# A minibinder against an OmpR family regulator from Rhizobium

The target was a DNA-binding response regulator of the OmpR family from Rhizobium.

Target sequence: MSRILIVEDEMLIAFTLEAMLVDLGHEVVAIARRLDEALEMVKTTTFDIAVLDLKLGTEMTFPVADLLIELKRNFIFSTGFDEAELDGRYSQPVLEKPTTKRGWSS

Starting binder: PMSDKEKMKRIRNVAKRLRGKVKRLVRIFRRIEREEEGEEEDEEEEEEEIEEMVEAVLAFAARVLFVIMNL

The two are predicted to dock like this:
Amino acid sequence: MSRILIVEDEMLIAFTLEAMLVDLGHEVVAIARRLDEALEMVKTTTFDIAVLDLKLGTEMTFPVADLLIELKRNFIFSTGFDEAELDGRYSQPVLEKPTTKRGWSS
Amino acid sequence: PMSDKEKMKRIRNVAKRLRGKVKRLVRIFRRIEREEEGEEEDEEEEEEEIEEMVEAVLAFAARVLFVIMNL
Repeated sequence: MSRILIVEDEMLIAFTLEAMLVDLGHEVVAIARRLDEALEMVKTTTFDIAVLDLKLGTEMTFPVADLLIELKRNFIFSTGFDEAELDGRYSQPVLEKPTTKRGWSS
Repeated sequence: PMSDKEKMKRIRNVAKRLRGKVKRLVRIFRRIEREEEGEEEDEEEEEEEIEEMVEAVLAFAARVLFVIMNL
């Protein structure tokens, strides 16, 4: 059983992840949709691992990733096929999100 | 320790149990988008797009789960 922080602004993805994690006996402690929310939650919540979207709207989540590293918290990235932005900057796993129409997300 | 095969079996079972819930979520988000545009679509074509979105989201979530179980 792990405690998971989700940082994701596409709520279809976030809710699906939450439902599947909970069904397997994990806990989703929070879902952050904005950069300021994510930074605050990383500092104020207890969790074992974060699932961190690379981009929230137009903002990159590098400040969140850097804070997680500083606080020695585990995380994995998710991204919409623009892994070039990472360019070896981080060692954490990177998972590609679905590339279907954006009209079903947001 | 659980083998990769056992991990994948658990993940497939979760996806199977939750497919109905995920499909309802897909319909909700899709309806919001299309109501803004005054949608009118062939019912069969709409259902195929919904099934594709369900499969895509479940496949992604399954990959996330697999990585988490290996950490």

All structures and effects on binding here came from computational prediction, and none was measured.

## Position 29 and the edges of the interface

Predicted affinity following Leu18Ile/Phe29Lys/Leu58Met/Val64Ile turned out about the same, so the starting binder remained the baseline. Lys29 traded the phenyl ring's contacts with target Met11 and Phe15 for a salt bridge to target Glu10. Ile18 lost touch with target Asp23, while Met58 settled against target Met20. Ile64 met the same hydrophobic target residues as valine had (Leu17, Val51 and Leu95), suggesting room for an extra methyl group.

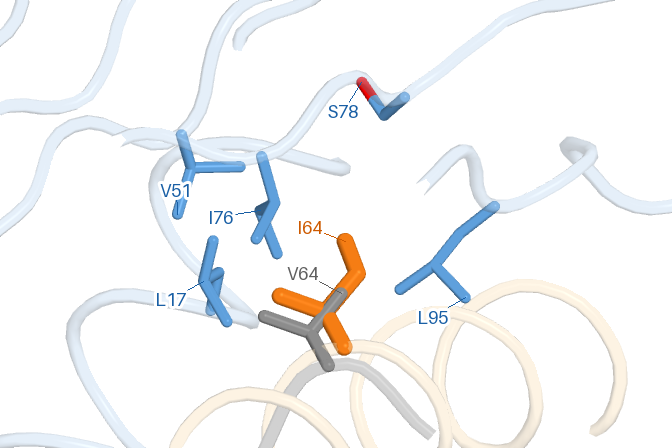
Val64Ile beside target Leu17, Val51 and Leu95, with the old side chain gray, the new one orange and target residues blue. Here and below, any dashes link polar atoms that lie close in one sampled model; some don't hold up in repeat predictions, and the text doesn't count them.

Edited by Phe29Tyr/Glu33Gln/Glu49Arg/Leu71Gln, the binder was predicted to bind more strongly, and this variant became the baseline. Tyr29, on helix 1, kept target Leu12 and exchanged Met11 and Phe15 for Glu10. Gln71, just past helix 2, still lay against target Ile49 and added a hydrogen bond to target Asn74. Gln33 hardly reached the target, and Arg49 gave up glutamate's salt bridge to target Lys101. Polar groups that preserve packing may suit these edges, though no mutation was isolated.

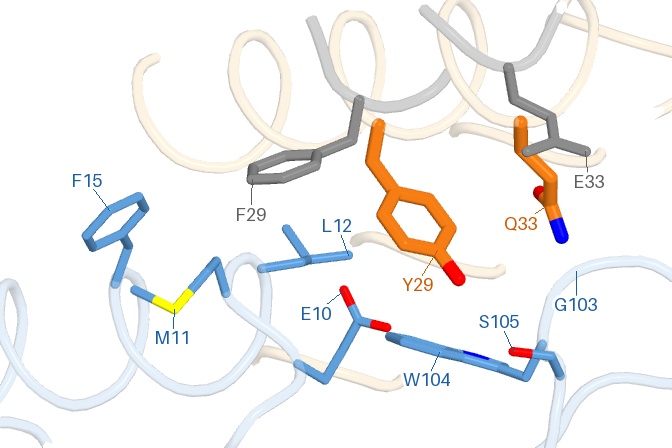
Phe29Tyr and Glu33Gln near target Glu10, Leu12, Phe15 and Gly103.

## The middle of the helices and target Trp104

The modelled outcome of Arg10Met/Phe60Leu for target engagement was a large loss. Phe60, on helix 2, had bridged target Ile13 and Leu17 on one side and Ser78 and the Leu95 to Pro98 stretch on the other. Leucine retained only Ile13, Lys97 and Pro98. Since Met10 gained contact with target Leu24, the underfilled pocket at position 60 seemed the likelier cause.

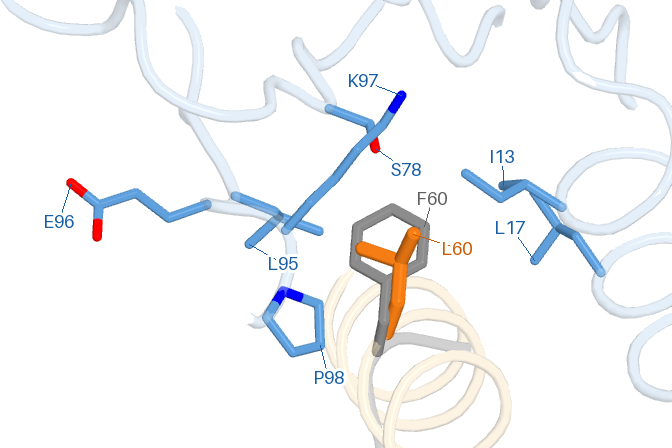
Phe60Leu among target Ile13, Leu17, Ser78, Leu95 and Pro98.

With Glu39Lys/Met53Phe, the complex was expected to form less readily. Neither residue at loop position 39 held a lasting contact. Met53 had rested on target Trp104, and phenylalanine additionally reached Leu12, Pro98 and Thr100. However, binder Tyr29 lost target Glu10 and binder Val64 lost target Val51, so the ring may have gained its contacts by disturbing the fit elsewhere.

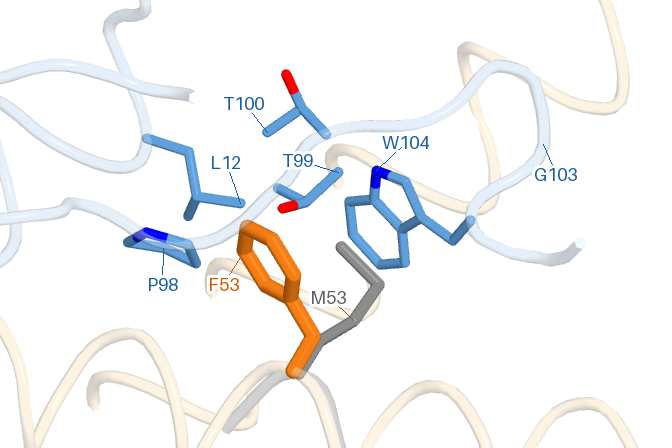
Met53Phe beside target Leu12, Pro98, Thr100 and Trp104.

Computed affinity following Val26Thr/Glu52Arg turned out higher, and both mutations joined the baseline. Threonine, similar to valine in shape, kept the contact with target Leu12. Glu52 had grazed target Thr100, and arginine only grazed Trp104. These contacts did not explain the gain.

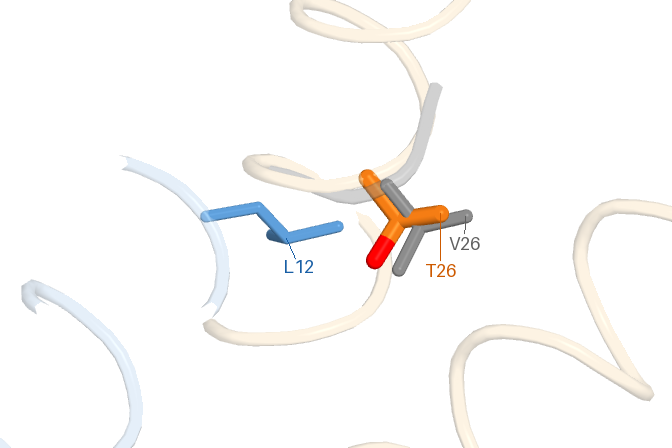
Val26Thr next to target Leu12.

## Around Phe60 and Tyr29

Once edited by Val14Gln/Tyr29Glu/Phe60Ile/Leu65Ile, the binder was predicted to bind far less strongly, and it could not be placed reliably on the target. In the baseline, Val14 and Leu65 had covered target Met20 and Leu24, Tyr29 had hydrogen-bonded to target Glu10, and Phe60 had filled its pocket. Putting an acid beside Glu10, making position 14 polar or reshaping the core could each have contributed.

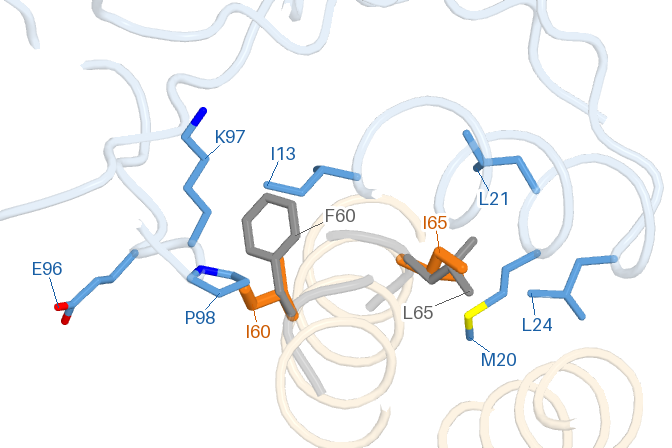
Phe60Ile and Leu65Ile, with the variant laid onto the earlier design's pose, near target Ile13, Met20, Leu24 and Pro98.

The predicted outcome of Thr26Val/Tyr29His was essentially no change, and the baseline was kept. Histidine preserved the hydrogen bond to target Glu10, and both new residues touched target Leu12. Another polar ring therefore seemed acceptable at position 29. Restoring valine had no evident net cost, which cautioned against crediting the earlier gain to Thr26 alone.

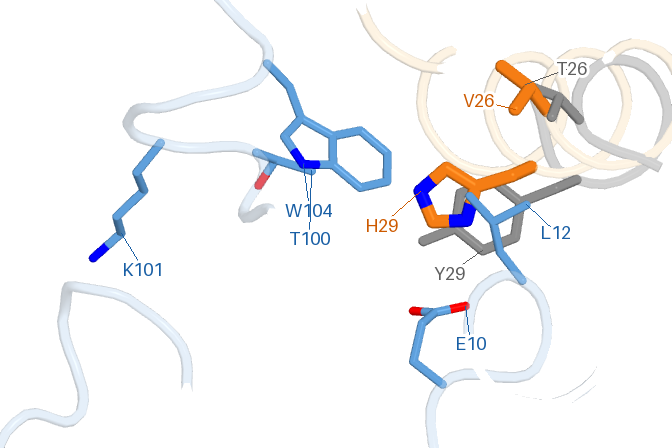
Tyr29His and Thr26Val near target Glu10 and Leu12.

After Val57Ala/Phe60Ile/Ile68Met/Met69Ile, the complex was expected to form far less readily, and no trustworthy binding arrangement emerged. Val57 had touched target Ile13, Thr16 and Trp104, Ile68 had met target Ile4 and Ile49, and Met69 had been marginal. Shrinking both Val57 and Phe60, a helical turn apart, plausibly hollowed out the centre of the interface.

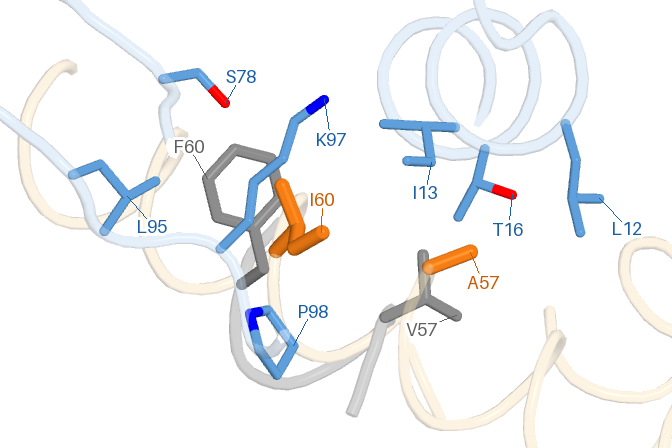
Phe60Ile and Val57Ala near target Ile13, Thr16, Leu95 and Pro98.

Modelled affinity following Arg17Asn/Phe60Tyr turned out lower. Tyrosine kept most of the pocket and hydrogen-bonded to target Ser78, but lost target Leu95. The short, neutral Asn17 could not replace arginine's salt bridge to target Asp23. Either loss might have outweighed the new hydrogen bond.

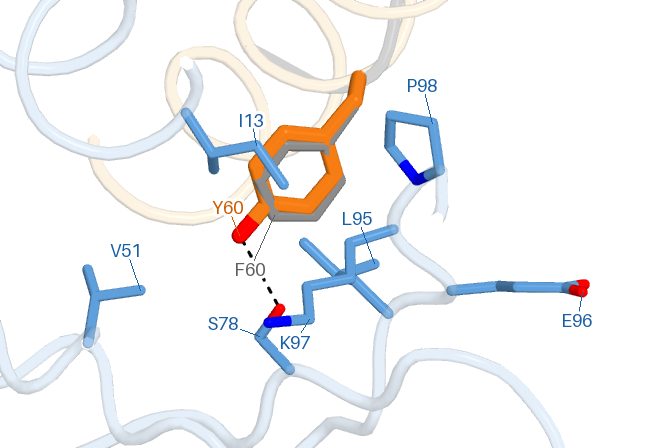
Phe60Tyr among target Ile13, Ser78, Leu95 and Pro98.

## Along helix 2 and its flanks

With Tyr29Trp/Met53Glu/Val64Ile/Gln71Phe, the binder was predicted to hold the target far less strongly. Trp29 lay against target Met11 and Phe15, abandoning Glu10 and Leu12. Glu53 left target Trp104, and Phe71 touched target Ile76 but could not hydrogen-bond to Asn74. Ile64 kept valine's partners and also reached Ile76. Having appeared earlier in a neutral variant, it was a weaker suspect than the other mutations.

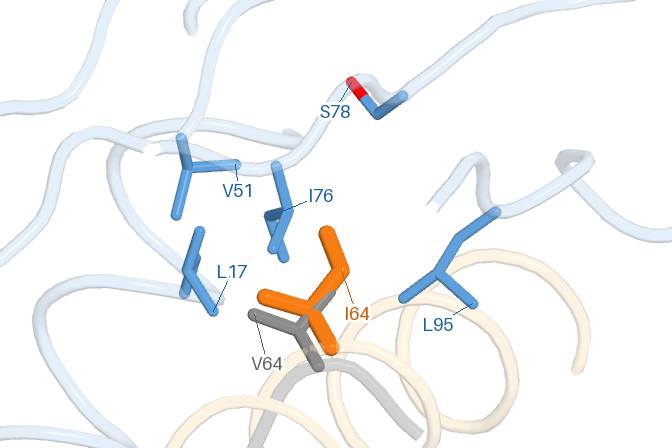
Val64Ile among target Leu17, Val51, Ile76 and Leu95.

The computed outcome of Met53Phe/Ala61Val was a large loss. Phe53 again spread beyond target Trp104 onto Leu12 and the Pro98 to Thr100 loop, while Val61 added bulk against alanine's existing partners, target Leu17 and Met20. Helix 1 lost contacts with target Ala19 and Asp23, along with its hydrogen bond to Glu10. The larger side chains may have levered it out of position.

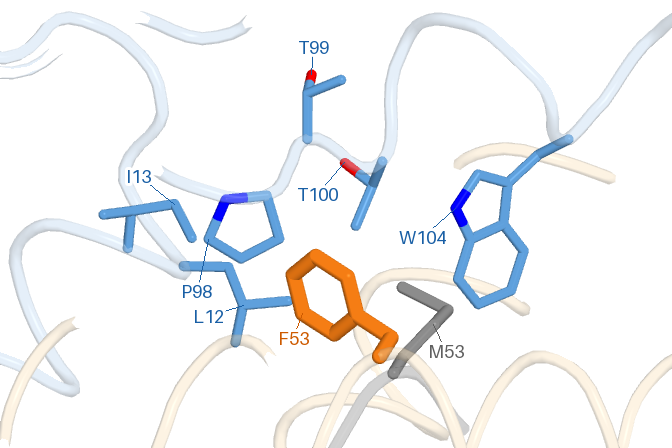
Met53Phe beside target Leu12, Pro98, Thr99, Thr100 and Trp104.

Carrying Thr26Ser/Arg49Val/Phe60Trp/Gln71Val, the binder was expected to form its complex far less readily. Trp60 hydrogen-bonded to target Ser78 and reached Leu17, but lost Leu95 and Glu96. Ser26 scarcely met target Leu12, Val71 lacked the hydrogen bond to target Asn74, and position 49 remained marginal. An altered fit in the pocket and weaker edges probably compounded each other.

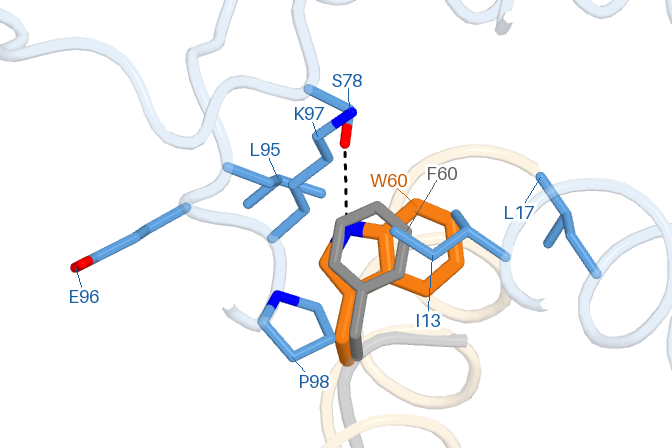
Phe60Trp among target Ile13, Leu17, Ser78, Leu95 and Glu96.

Predicted affinity following Leu25Trp/Val57Asn/Ala61Tyr/Ala62Lys turned out far lower. Trp25 gained contact with target Leu12 and Thr16, but polar Asn57 made only glancing contacts where valine had been well seated, and Lys62 made none that lasted. Tyr61 lost target Leu17 and extended to Ile13 and Thr16. Binder Leu18, Lys21 and Val22 all shed contacts, as if the new rings had propped helix 1 away.

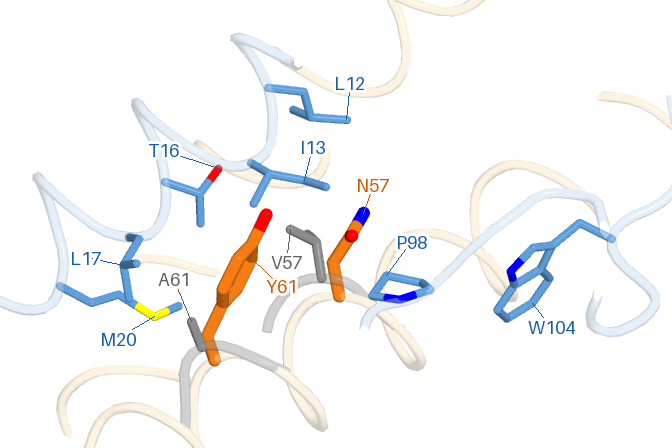
Ala61Tyr and Val57Asn near target Ile13, Thr16, Leu17 and Met20.

Edited by Ile11Trp/Glu39Leu, the binder was predicted to bind far less strongly. Ile11 had brushed target Met20 and Leu24, whereas tryptophan found no stable partner. In this baseline, Glu39 formed a salt bridge with target Arg102, which leucine could not make. That loss may have mattered, as might strain from tryptophan within the binder, but the contacts hardly accounted for so large a drop.

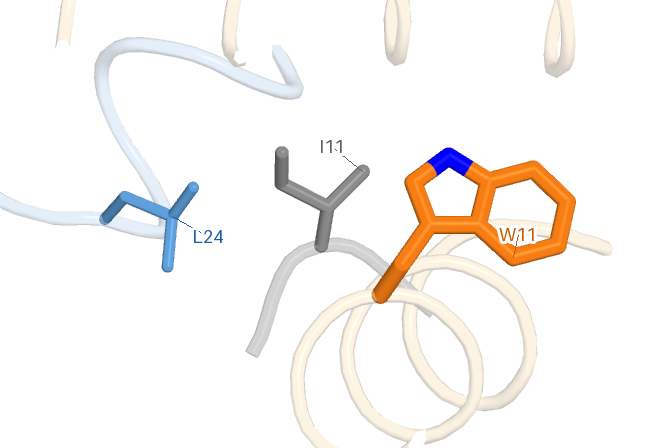
Ile11Trp near target Leu24.

## The hydrophobic core

The modelled outcome of Ala15Thr/Phe60Trp was a loss. Thr15, like alanine, only skimmed target Met20. Trp60 again hydrogen-bonded to target Ser78 at the expense of Leu95 and Glu96, while binder Val57 and Ala61 lost target Ile13 and Leu17, respectively. This pointed to the indole fitting the pocket less well than a phenyl ring, although threonine's weaker helix preference could also have contributed.

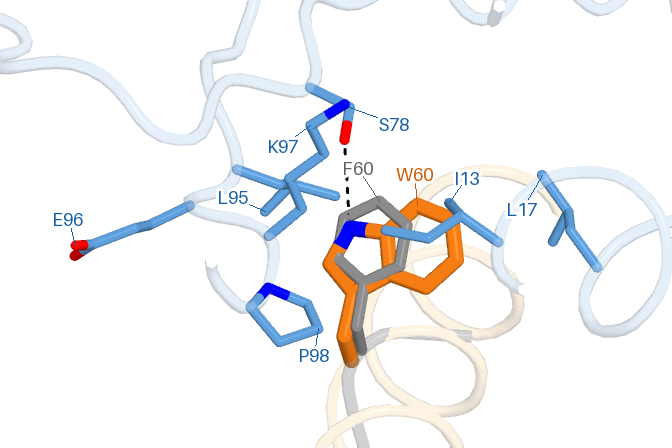
Phe60Trp beside target Ile13, Ser78, Leu95 and Pro98.

With Val14His/Glu39Tyr/Val57Tyr/Val67Lys, the complex was expected to form far less readily. His14 hydrogen-bonded to target Asp23 but left Met20, and Tyr39 forfeited the salt bridge to target Arg102. Tyr57 exchanged target Trp104 for Leu12 and Pro98, while binder Tyr29 came away from target Glu10. Lys67 kept valine's neighbours, target Ile76, Pro93 and Leu95, but brought a charge to a nonpolar patch, probably at some cost.

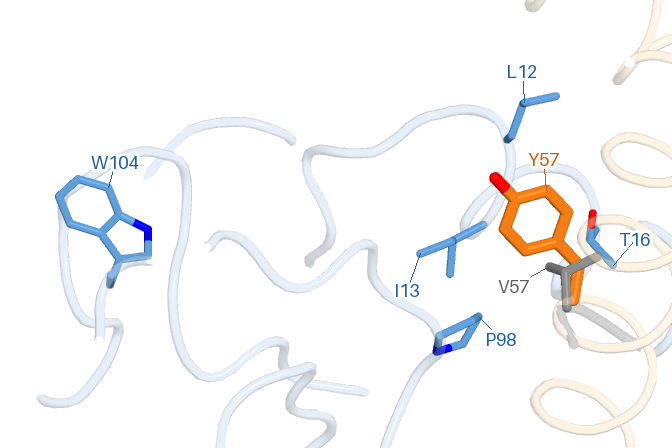
Val57Tyr near target Leu12, Ile13, Thr16, Pro98 and Trp104.

Computed affinity following Thr26Pro/Tyr29His/Phe60Leu/Val67Ala turned out far lower, and the binder's placement was too uncertain to assign contacts. His29 had been tolerated before. More plausibly, proline disrupted helix 1 where Thr26 had met target Leu12, while Leu60 and Ala67 withdrew hydrophobic bulk from around target Leu95.

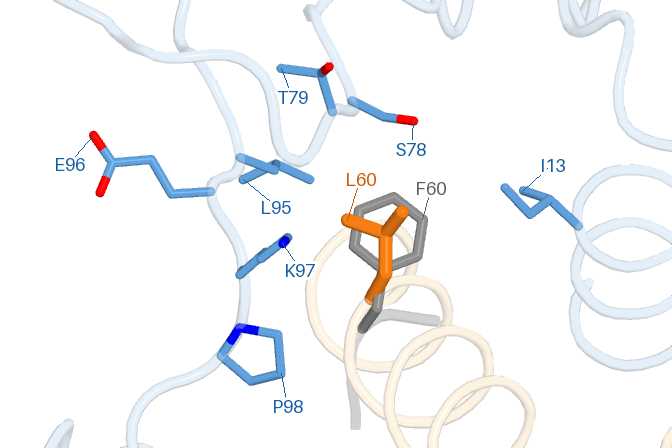
Phe60Leu near target Ile13, Ser78, Leu95 and Pro98.

Bearing Gln33Tyr/Val64Trp, the binder was predicted to bind far less strongly. Tyr33 gained a hydrogen bond to the backbone of target Lys101. Trp64 kept valine's partners and extended to target Ile76, Phe77 and Ser78, but binder Phe60 lost Ser78 and binder Val57 lost target Ile13. A site that had accepted isoleucine was probably overfilled by tryptophan.

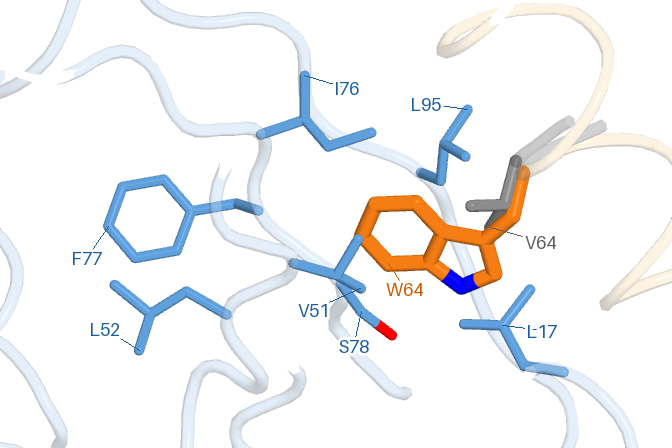
Val64Trp among target Leu17, Val51, Ile76, Phe77, Ser78 and Leu95.

## What this target wants from a binder

The best design carried Val26Thr/Phe29Tyr/Glu33Gln/Glu49Arg/Glu52Arg/Leu71Gln and was predicted to bind far better than the starting binder.

Final binder: PMSDKEKMKRIRNVAKRLRGKVKRLTRIYRRIQREEEGEEEDEEEEEERIERMVEAVLAFAARVLFVIMNQ

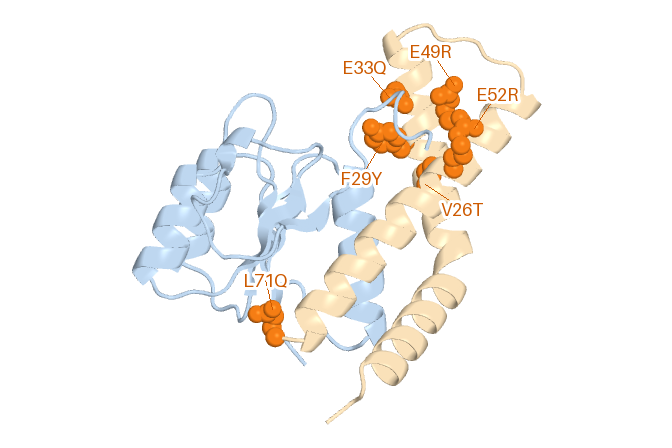
The whole final complex, with the target pale blue, the binder pale orange and side chains that differ from the start shown as orange spheres.

Because mutations always came in groups, preferences at single positions remained inferences. The predictions favored a closely fitted hydrophobic face on helix 2, centred on Phe60 between target Ile13, Ser78 and Leu95 to Pro98. Every variant replacing it fared worse, whether with an aliphatic residue or a larger ring. Around it, they favored flexible methionine at 53, alanine at 61, valine at 57 and 67, and valine or isoleucine at 64. Leu65 and Ile68 completed this face, and Arg63 hydrogen-bonded to the backbone of target Glu96.

On helix 1, the favored designs kept nonpolar Val14 and Leu18 against target Met20, with threonine or valine at 26 against target Leu12. At the edges, the predictions favored polar residues with a matching partner: Arg17 for target Asp23, tyrosine or histidine at 29 for target Glu10, Glu39 for target Arg102, and Gln71 for target Asn74.

They weighed against shrinking the core, adding charge to it, putting proline in helix 1, and introducing bulky rings at 53, 57, 61 or 64. Those rings reached more of the target, but contacts elsewhere gave way and predicted binding fell.